Q: How can a small protein grip a site that combines an exposed strand edge, hydrophobic patches and charged side chains? The target is a cupin domain-containing protein from Campylobacter.

Target sequence: MQELESKGIHGNFKGDNKIFSGNVKISMMFKSNEWRNFSGALVEFEPSARSAWHTHPQGQTLIVTNGEILTKVPGQKAFIAKKGDVISCPIGVKHFHGATNTSSGAHIALTGEKDGKNVEWLELVSDEEYKEALDEAKK

Starting 64-residue minibinder: QIYVFRNRRPDDSLQEVLARLLRGLLRDGSPADRRLYRDLHLAVVIYFAAQGEPFVFRDEFELQ

Structure prediction before any mutation:
């Protein structure tokens, strides 16, 4: 049995179009286990790609590694983060992340788990919602 | 409310930005900063290992 999790990336897959719009590649870096209640993944968005709206029952921290990452929380001004920026997403806050329309974007996601769950996926972000957030972030 | 930490400088490589962030978290010494350091350091080490690039983090802390 595996008592220590192998370091590095453990495969990758294309984001499911039920919960991502556009082309997204997801690479699991490490999983939660009996002594660590969070996972790590690298998420790479092509331009205009983005997640659905969602929440995290135990929060999430993002480390932007490349390009531009657009983030929107309803009721707050959308913003664009770049490499080296760290985004801290509190428990239960509805939001989405994606690339801008002119650049790819990539981030590491450190995602907490509660009772075996790390995310509650909601509806897809429409083109209209995405454009509004993008315009808002650019001012 | 989402927090954004912006620590980049114009000519920083990703390694330089992340190393400076990690040093800052250790230097401040708060419990919250130390928890964030732990989680970020793990992720950064794994990320660069997966890229085939060693994470060059100058060890400016010999005791923690």
């Amino acid at each position: 049995m595996q008592e220590l999790e192998s370091k590095g990336i453990h495969g990758n897959f294309k984001g499911d179009n039920k919960i991502f719009s556009g082309n997204v590649k997801i690479s699991m870096m490490f999983k939660s286990n009996e002594w660590r209640n969070f996972s790590g993944a690298l998420v790479e968005f092509e331009p205009s790609a983005r997640s659905a709206w969602h929440t995290h029952p135990q929060g999430q921290t993002l480390i932007v590694t490349n390009g531009e990452i657009l983030t929107k929380v309803p009721g707050q001004k959308a913003f664009i983060a770049k490499k080296g920026d760290v985004i801290s997403c509190p428990i239960g806050v509805k939001h989405f992340h994606g690339a801008t329309n002119t650049s790819s974007g990539a981030h590491i996601a450190l995602t907490g788990e509660k009772d075996g769950k790390n995310v509650e996926w909601l509806e897809l972000v429409s083109d209209e919602e995405y454009k509004e957030a993008l315009d808002e972030a650019k001012k | 409310q989402i927090y954004v930490f912006r620590n980049r400088r114009p000519d920083d490589s990703l390694q330089e930005v992340l190393a400076r962030l990690l040093r800052g978290l250790l230097r401040d010494g708060s419990p919250a900063d130390r928890r964030l350091y732990r989680d970020l350091h793990l992720a950064v080490v794994i990320y660069f290992a997966a890229q085939g690039e060693p994470f060059v983090f100058r060890d400016e802390f010999e005791l923690q």

A: The binder pairs its first strand with target Val86 and Ser88 and lays two helices against the neighboring surface. All structures and outcomes here are computed, not measured.

Q: What happens to affinity when A43Q and A50M enter the binder?

A: Predicted affinity falls, so the start remains the working design. These second-helix alanines contact target Leu110 and Ile9, respectively. Longer side chains may crowd that face, but the mutant cannot be placed reliably.

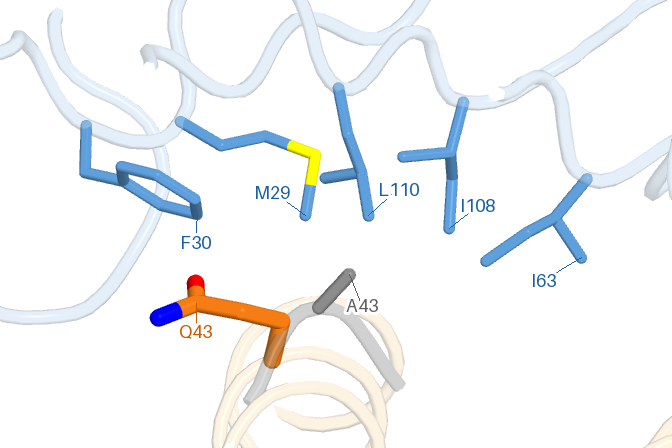
A43Q is overlaid on the earlier pose near target Phe30 and Leu110, with the old side chain gray, the new orange and target residues blue. These views use one predicted model apiece and draw its polar contacts as dashes; only those that persist from model to model count as bonds in the text.

Q: Do Q1E and R6L compromise recognition?

A: Yes, predicted recognition suffers, and the binding arrangement becomes uncertain. Binder Gln1 only grazes the target, whereas loop residue Arg6 hydrogen-bonds to target Ile80's backbone and forms a salt bridge with Asp85. Leucine's side chain can do neither, which may contribute.

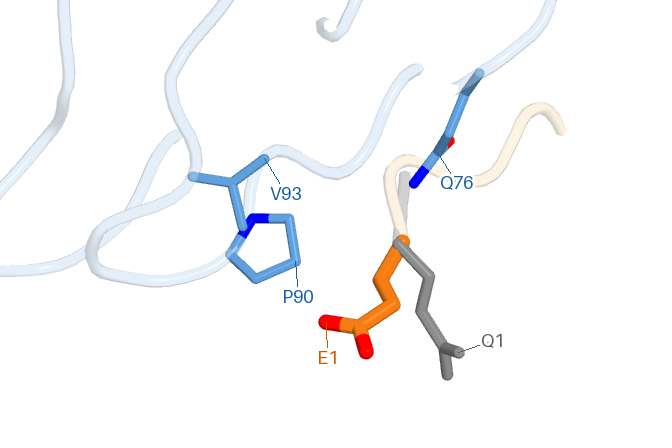
Q1E is shown near target Gln76, Pro90 and Val93.

Q: Tell me if R8M compromises binding.

A: No, predicted binding is about level, and the mutation is not kept. This loop position trades contact with target Lys82 and a salt bridge to Asp85 for packing against Lys83, suggesting that this bridge is dispensable.

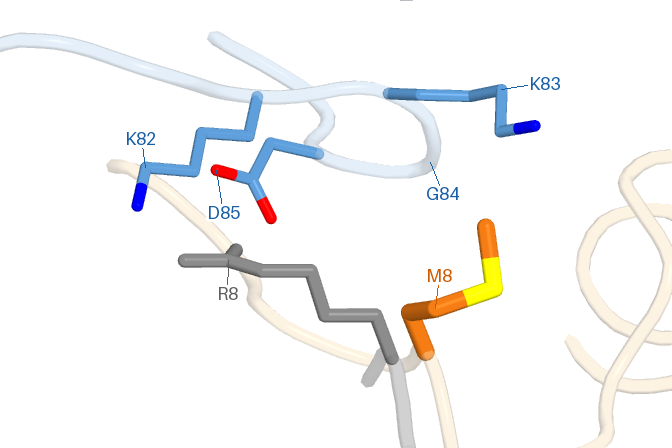
R8M is shown near target Lys82, Lys83 and Asp85.

Q: Do L40K and I46V loosen the binder's hold?

A: Yes, the expected hold weakens, with no dependable placement. In the second helix, Leu40 meets target Ile63, and Ile46 meets target Gly8, Met29 and Phe30. Burying a charge or shortening a hydrophobic side chain could each be costly.

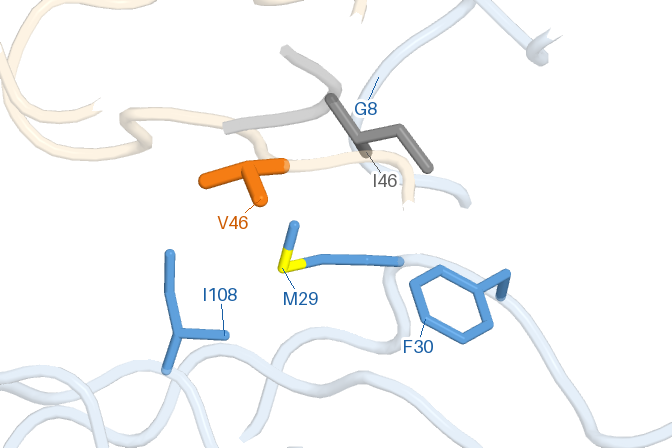
I46V is shown near target Gly8, Met29 and Phe30.

Q: What happens to binding with F5T and D39A?

A: Predicted binding improves, and both join the working design. Thr5 loses phenylalanine's packing against target Val86 but keeps the backbone hydrogen bond. Ala39 still meets target Phe38, and binder Ile2 gains contacts with target Gln76 and Val93. Threonine suits strands, while alanine suits helices and removes a charge beside an aromatic ring, so either could help.

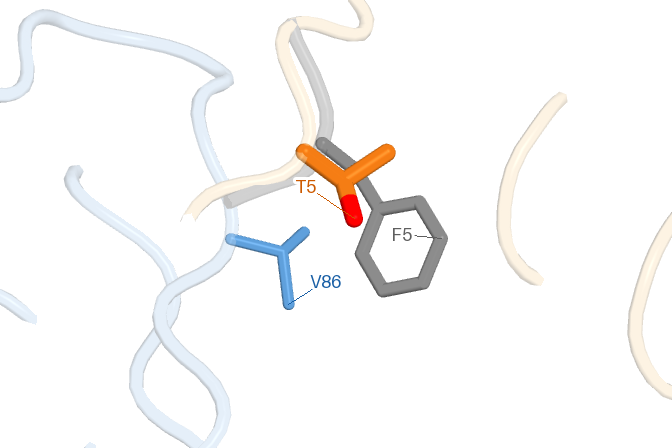
F5T is shown beside target Val86.

Q: Should the mutant with L21I and H41V keep, gain or lose binding?

A: It is expected to gain, and both mutations are carried forward. First-helix position 21 touches target Val86 before and after, while second-helix position 41 has no lasting target contact either way. The contacts do not explain the gain.

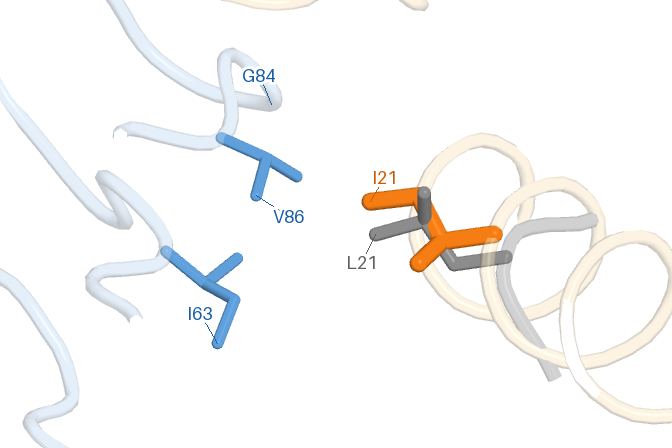
L21I is shown near target Ile63, Gly84 and Val86.

Q: What happens to affinity with R8G and Y47K?

A: Computed affinity falls sharply. In the second helix, Lys47 retains tyrosine's contacts with target Met29 and Thr65 but loses target Leu42. Gly8 gives up the bridge to target Asp85, and binder Arg6 loses its bond to target Ile80. A floppier loop and a missing aromatic ring may both matter.

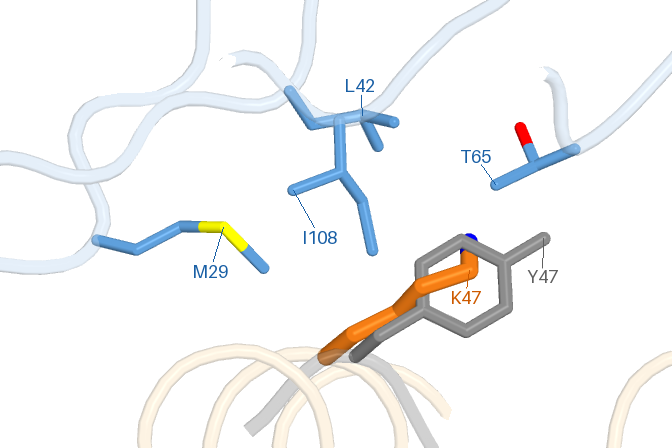
Y47K is shown near target Met29, Leu42 and Thr65.

Q: Do R6A and L36S compromise recognition?

A: Yes, severely in the prediction, which yields no trustworthy arrangement. Alanine cannot reproduce Arg6's bonds to target Ile80 and Asp85. In the second helix, small, polar serine seems a poor substitute for Leu36 against target Thr61 and Leu110.

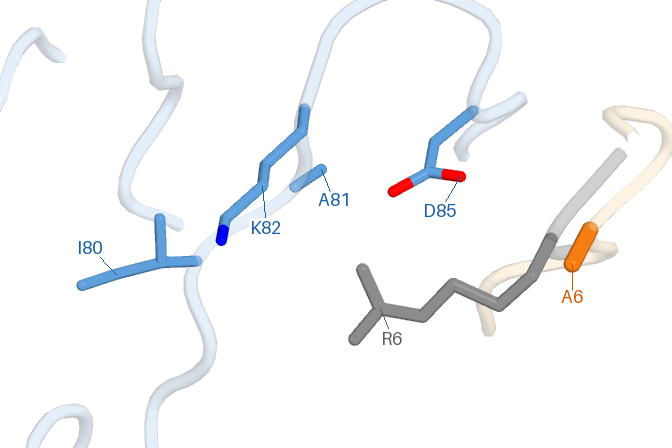
R6A is shown near target Ile80 and Asp85.

Q: Tell me if I2N with Y47K compromises binding.

A: Yes, modelled binding weakens. Binder Ile2 nestles among target residues including Val73, Phe79 and Val93, whereas polar asparagine makes no persistent contact. Lys47 keeps only target Met29. Lost hydrophobic packing at either position is a plausible cause.

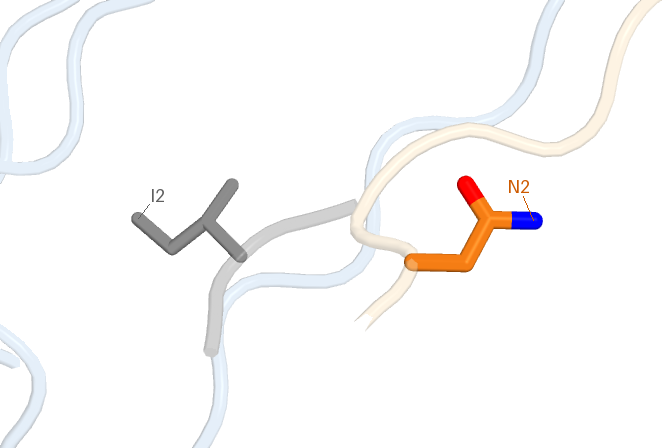
I2N is shown with the old binder overlaid on the new pose.

Q: Does V45E reduce the hold?

A: No, the predicted hold is about the same, and the working design is unchanged. Neither side chain steadily touches the target from this second-helix position, which probably explains the tolerance.

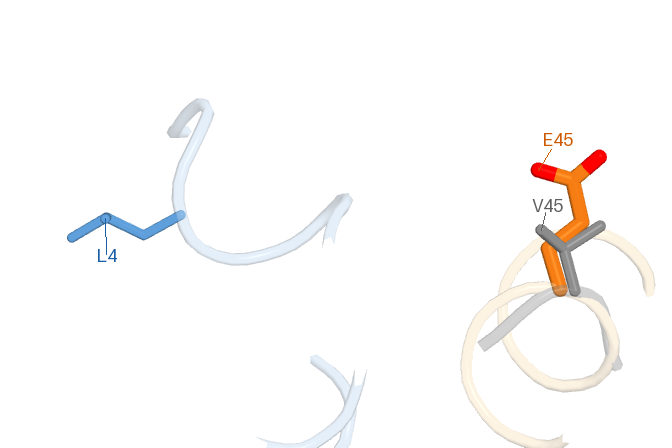
V45E is shown with target Leu4.

Q: What happens to binding when the binder carries I46S?

A: Predicted binding deteriorates. Both side chains touch target Gly8 and Met29, so contact partners alone do not explain it. Serine probably buries less nonpolar surface.

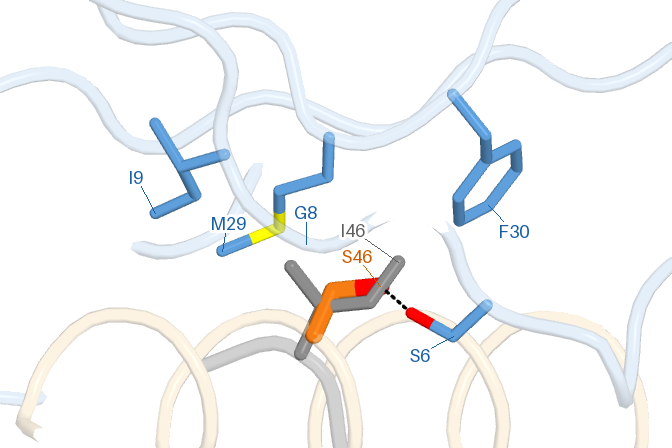
I46S is shown near target Gly8, Ile9 and Met29.

Q: Is binding kept, gained or lost with L36F and A39N?

A: A large loss is expected. Phe36 adds target Phe38 to its contacts, Asn39 exchanges target Leu110 for Arg36, and binder Arg8 loses its salt bridge. Extra bulk or polarity may fit this largely hydrophobic patch poorly.

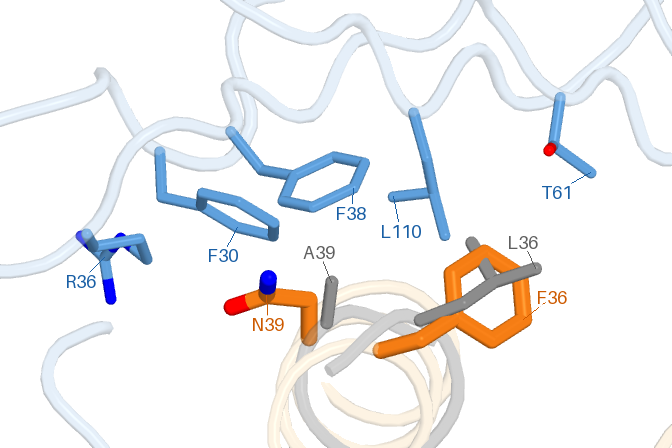
L36F and A39N are shown near target Arg36, Phe38 and Leu110.

Q: What happens to affinity with R8P?

A: Predicted affinity rises, and R8P joins the working design. Proline gives up arginine's contacts with target Lys83 and Asp85, and some helix packing is lost. However, binder Asn7 now hydrogen-bonds to both those residues and rests against target Gly84. Proline may hold the loop in a shape that lets its neighbor engage.

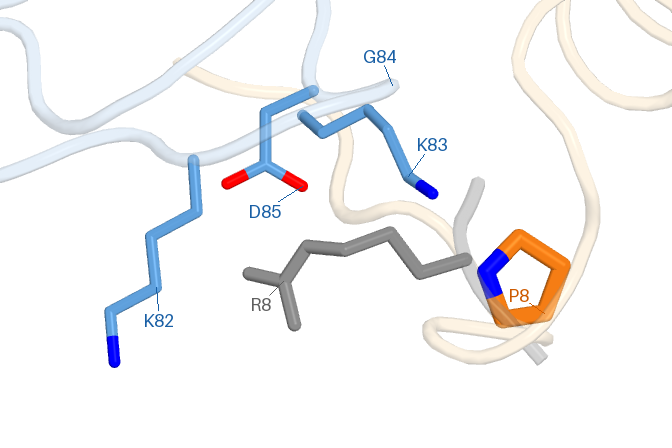
R8P is shown near target Lys83, Gly84 and Asp85.

Q: Do Y3E and R35A compromise recognition?

A: Yes, computed recognition declines. Glu3 preserves the strand's backbone bond to target Ser88 but loses tyrosine's packing there, a possible cost. Second-helix position 35 only brushes the target before and after.

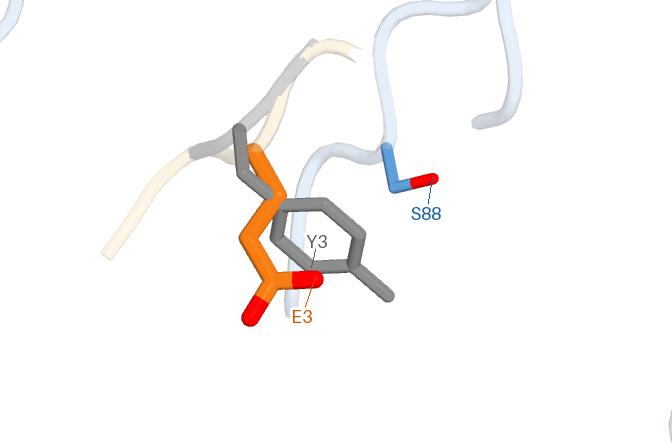
Y3E is shown beside target Ser88.

Q: Tell me if N7Y and V17Y compromise binding.

A: Yes, predicted binding is far weaker, and the mutant's placement is unresolved. Asn7 and first-helix Val17 both lie against target Gly84, where large rings may not fit. Asparagine's side-chain bond to target Lys83 would also go.

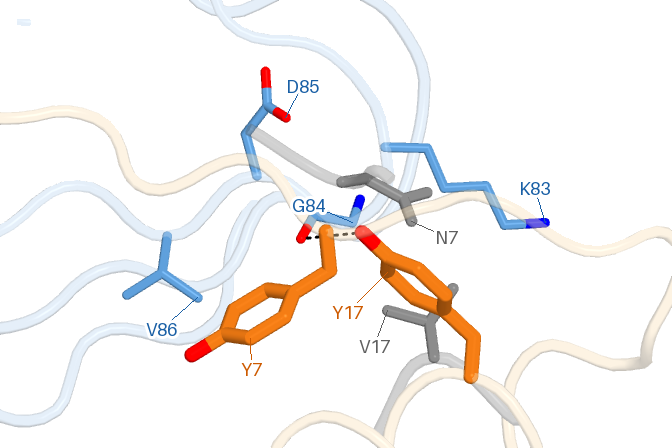
N7Y and V17Y are shown near target Lys83, Gly84 and Asp85.

Q: Do A39G and L40Q reduce the hold?

A: Yes, the modelled hold drops greatly. Gly39 loses alanine's packing against target Phe38 and Leu110. Gln40 still touches target Leu110, but binder Leu36 leaves it and target Thr61. Glycine may loosen the helix, while glutamine brings polarity to a hydrophobic face.

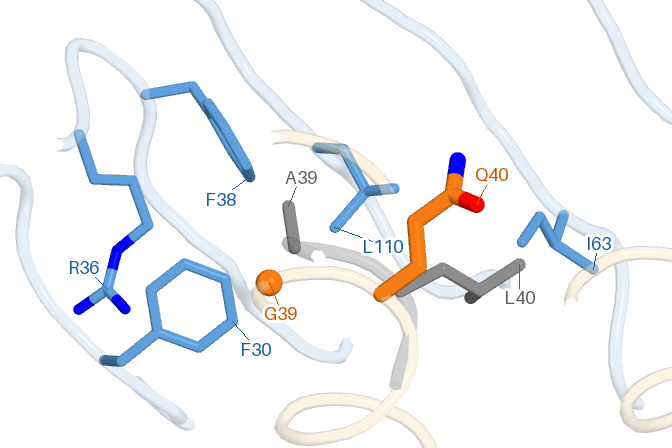
A39G and L40Q are shown near target Phe38, Ile63 and Leu110.

Q: What happens to binding with R35A alone?

A: Predicted binding stays about level, and the mutation is not adopted. Arginine skims target Asn37 and Phe38, and alanine skims only Phe38. This points to Y3E as the likely cause of the earlier pair's decline.

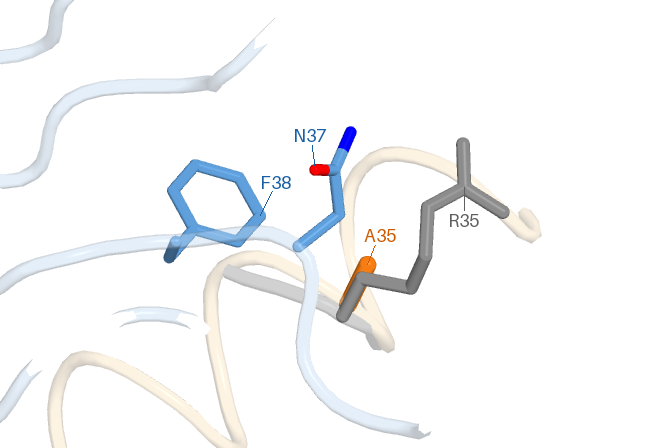
R35A is shown near target Asn37 and Phe38.

Q: Which design is best overall?

A: The working design with F5T, R8P, L21I, D39A and H41V is predicted to bind far better than the start, with a confidently modelled interface.

Its sequence: QIYVTRNPRPDDSLQEVLARILRGLLRDGSPADRRLYRALVLAVVIYFAAQGEPFVFRDEFELQ

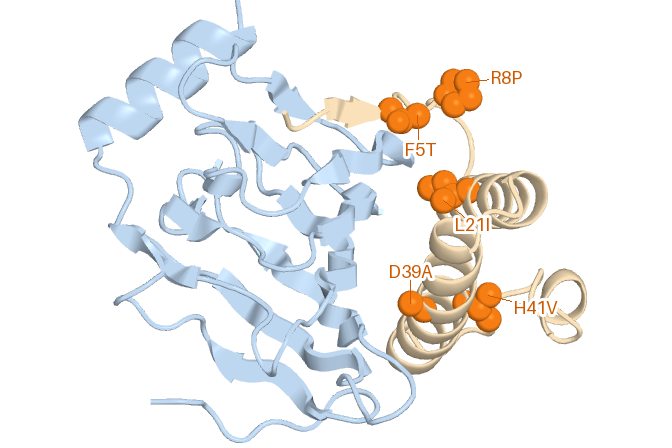
The final complex shows the target in pale blue and the binder in pale orange, with changed side chains as orange spheres.

Q: What does this target want from a binder?

A: The predictions favor a strand paired with target Val86 and Ser88, with hydrophobic Ile2 and Val4 against target Phe79 and aromatic Tyr3 over target Ser88. In the following loop, they favor Arg6 and Asn7 for polar bonds around target Asp85, supported by Pro8.

On the helices, they favor a mostly nonpolar face: binder Val17 and Ile21 near target Gly84 and Val86, binder Leu36, small Ala39 and Leu40 around target Leu110, and binder Ile46 and Tyr47 against target Met29. Binder positions 35 and 45 appear more tolerant. Although many mutations come in pairs, leaving individual effects uncertain, the predictions favor keeping Arg6, avoiding polar replacements at hydrophobic contacts, and avoiding extra bulk where small side chains already fit.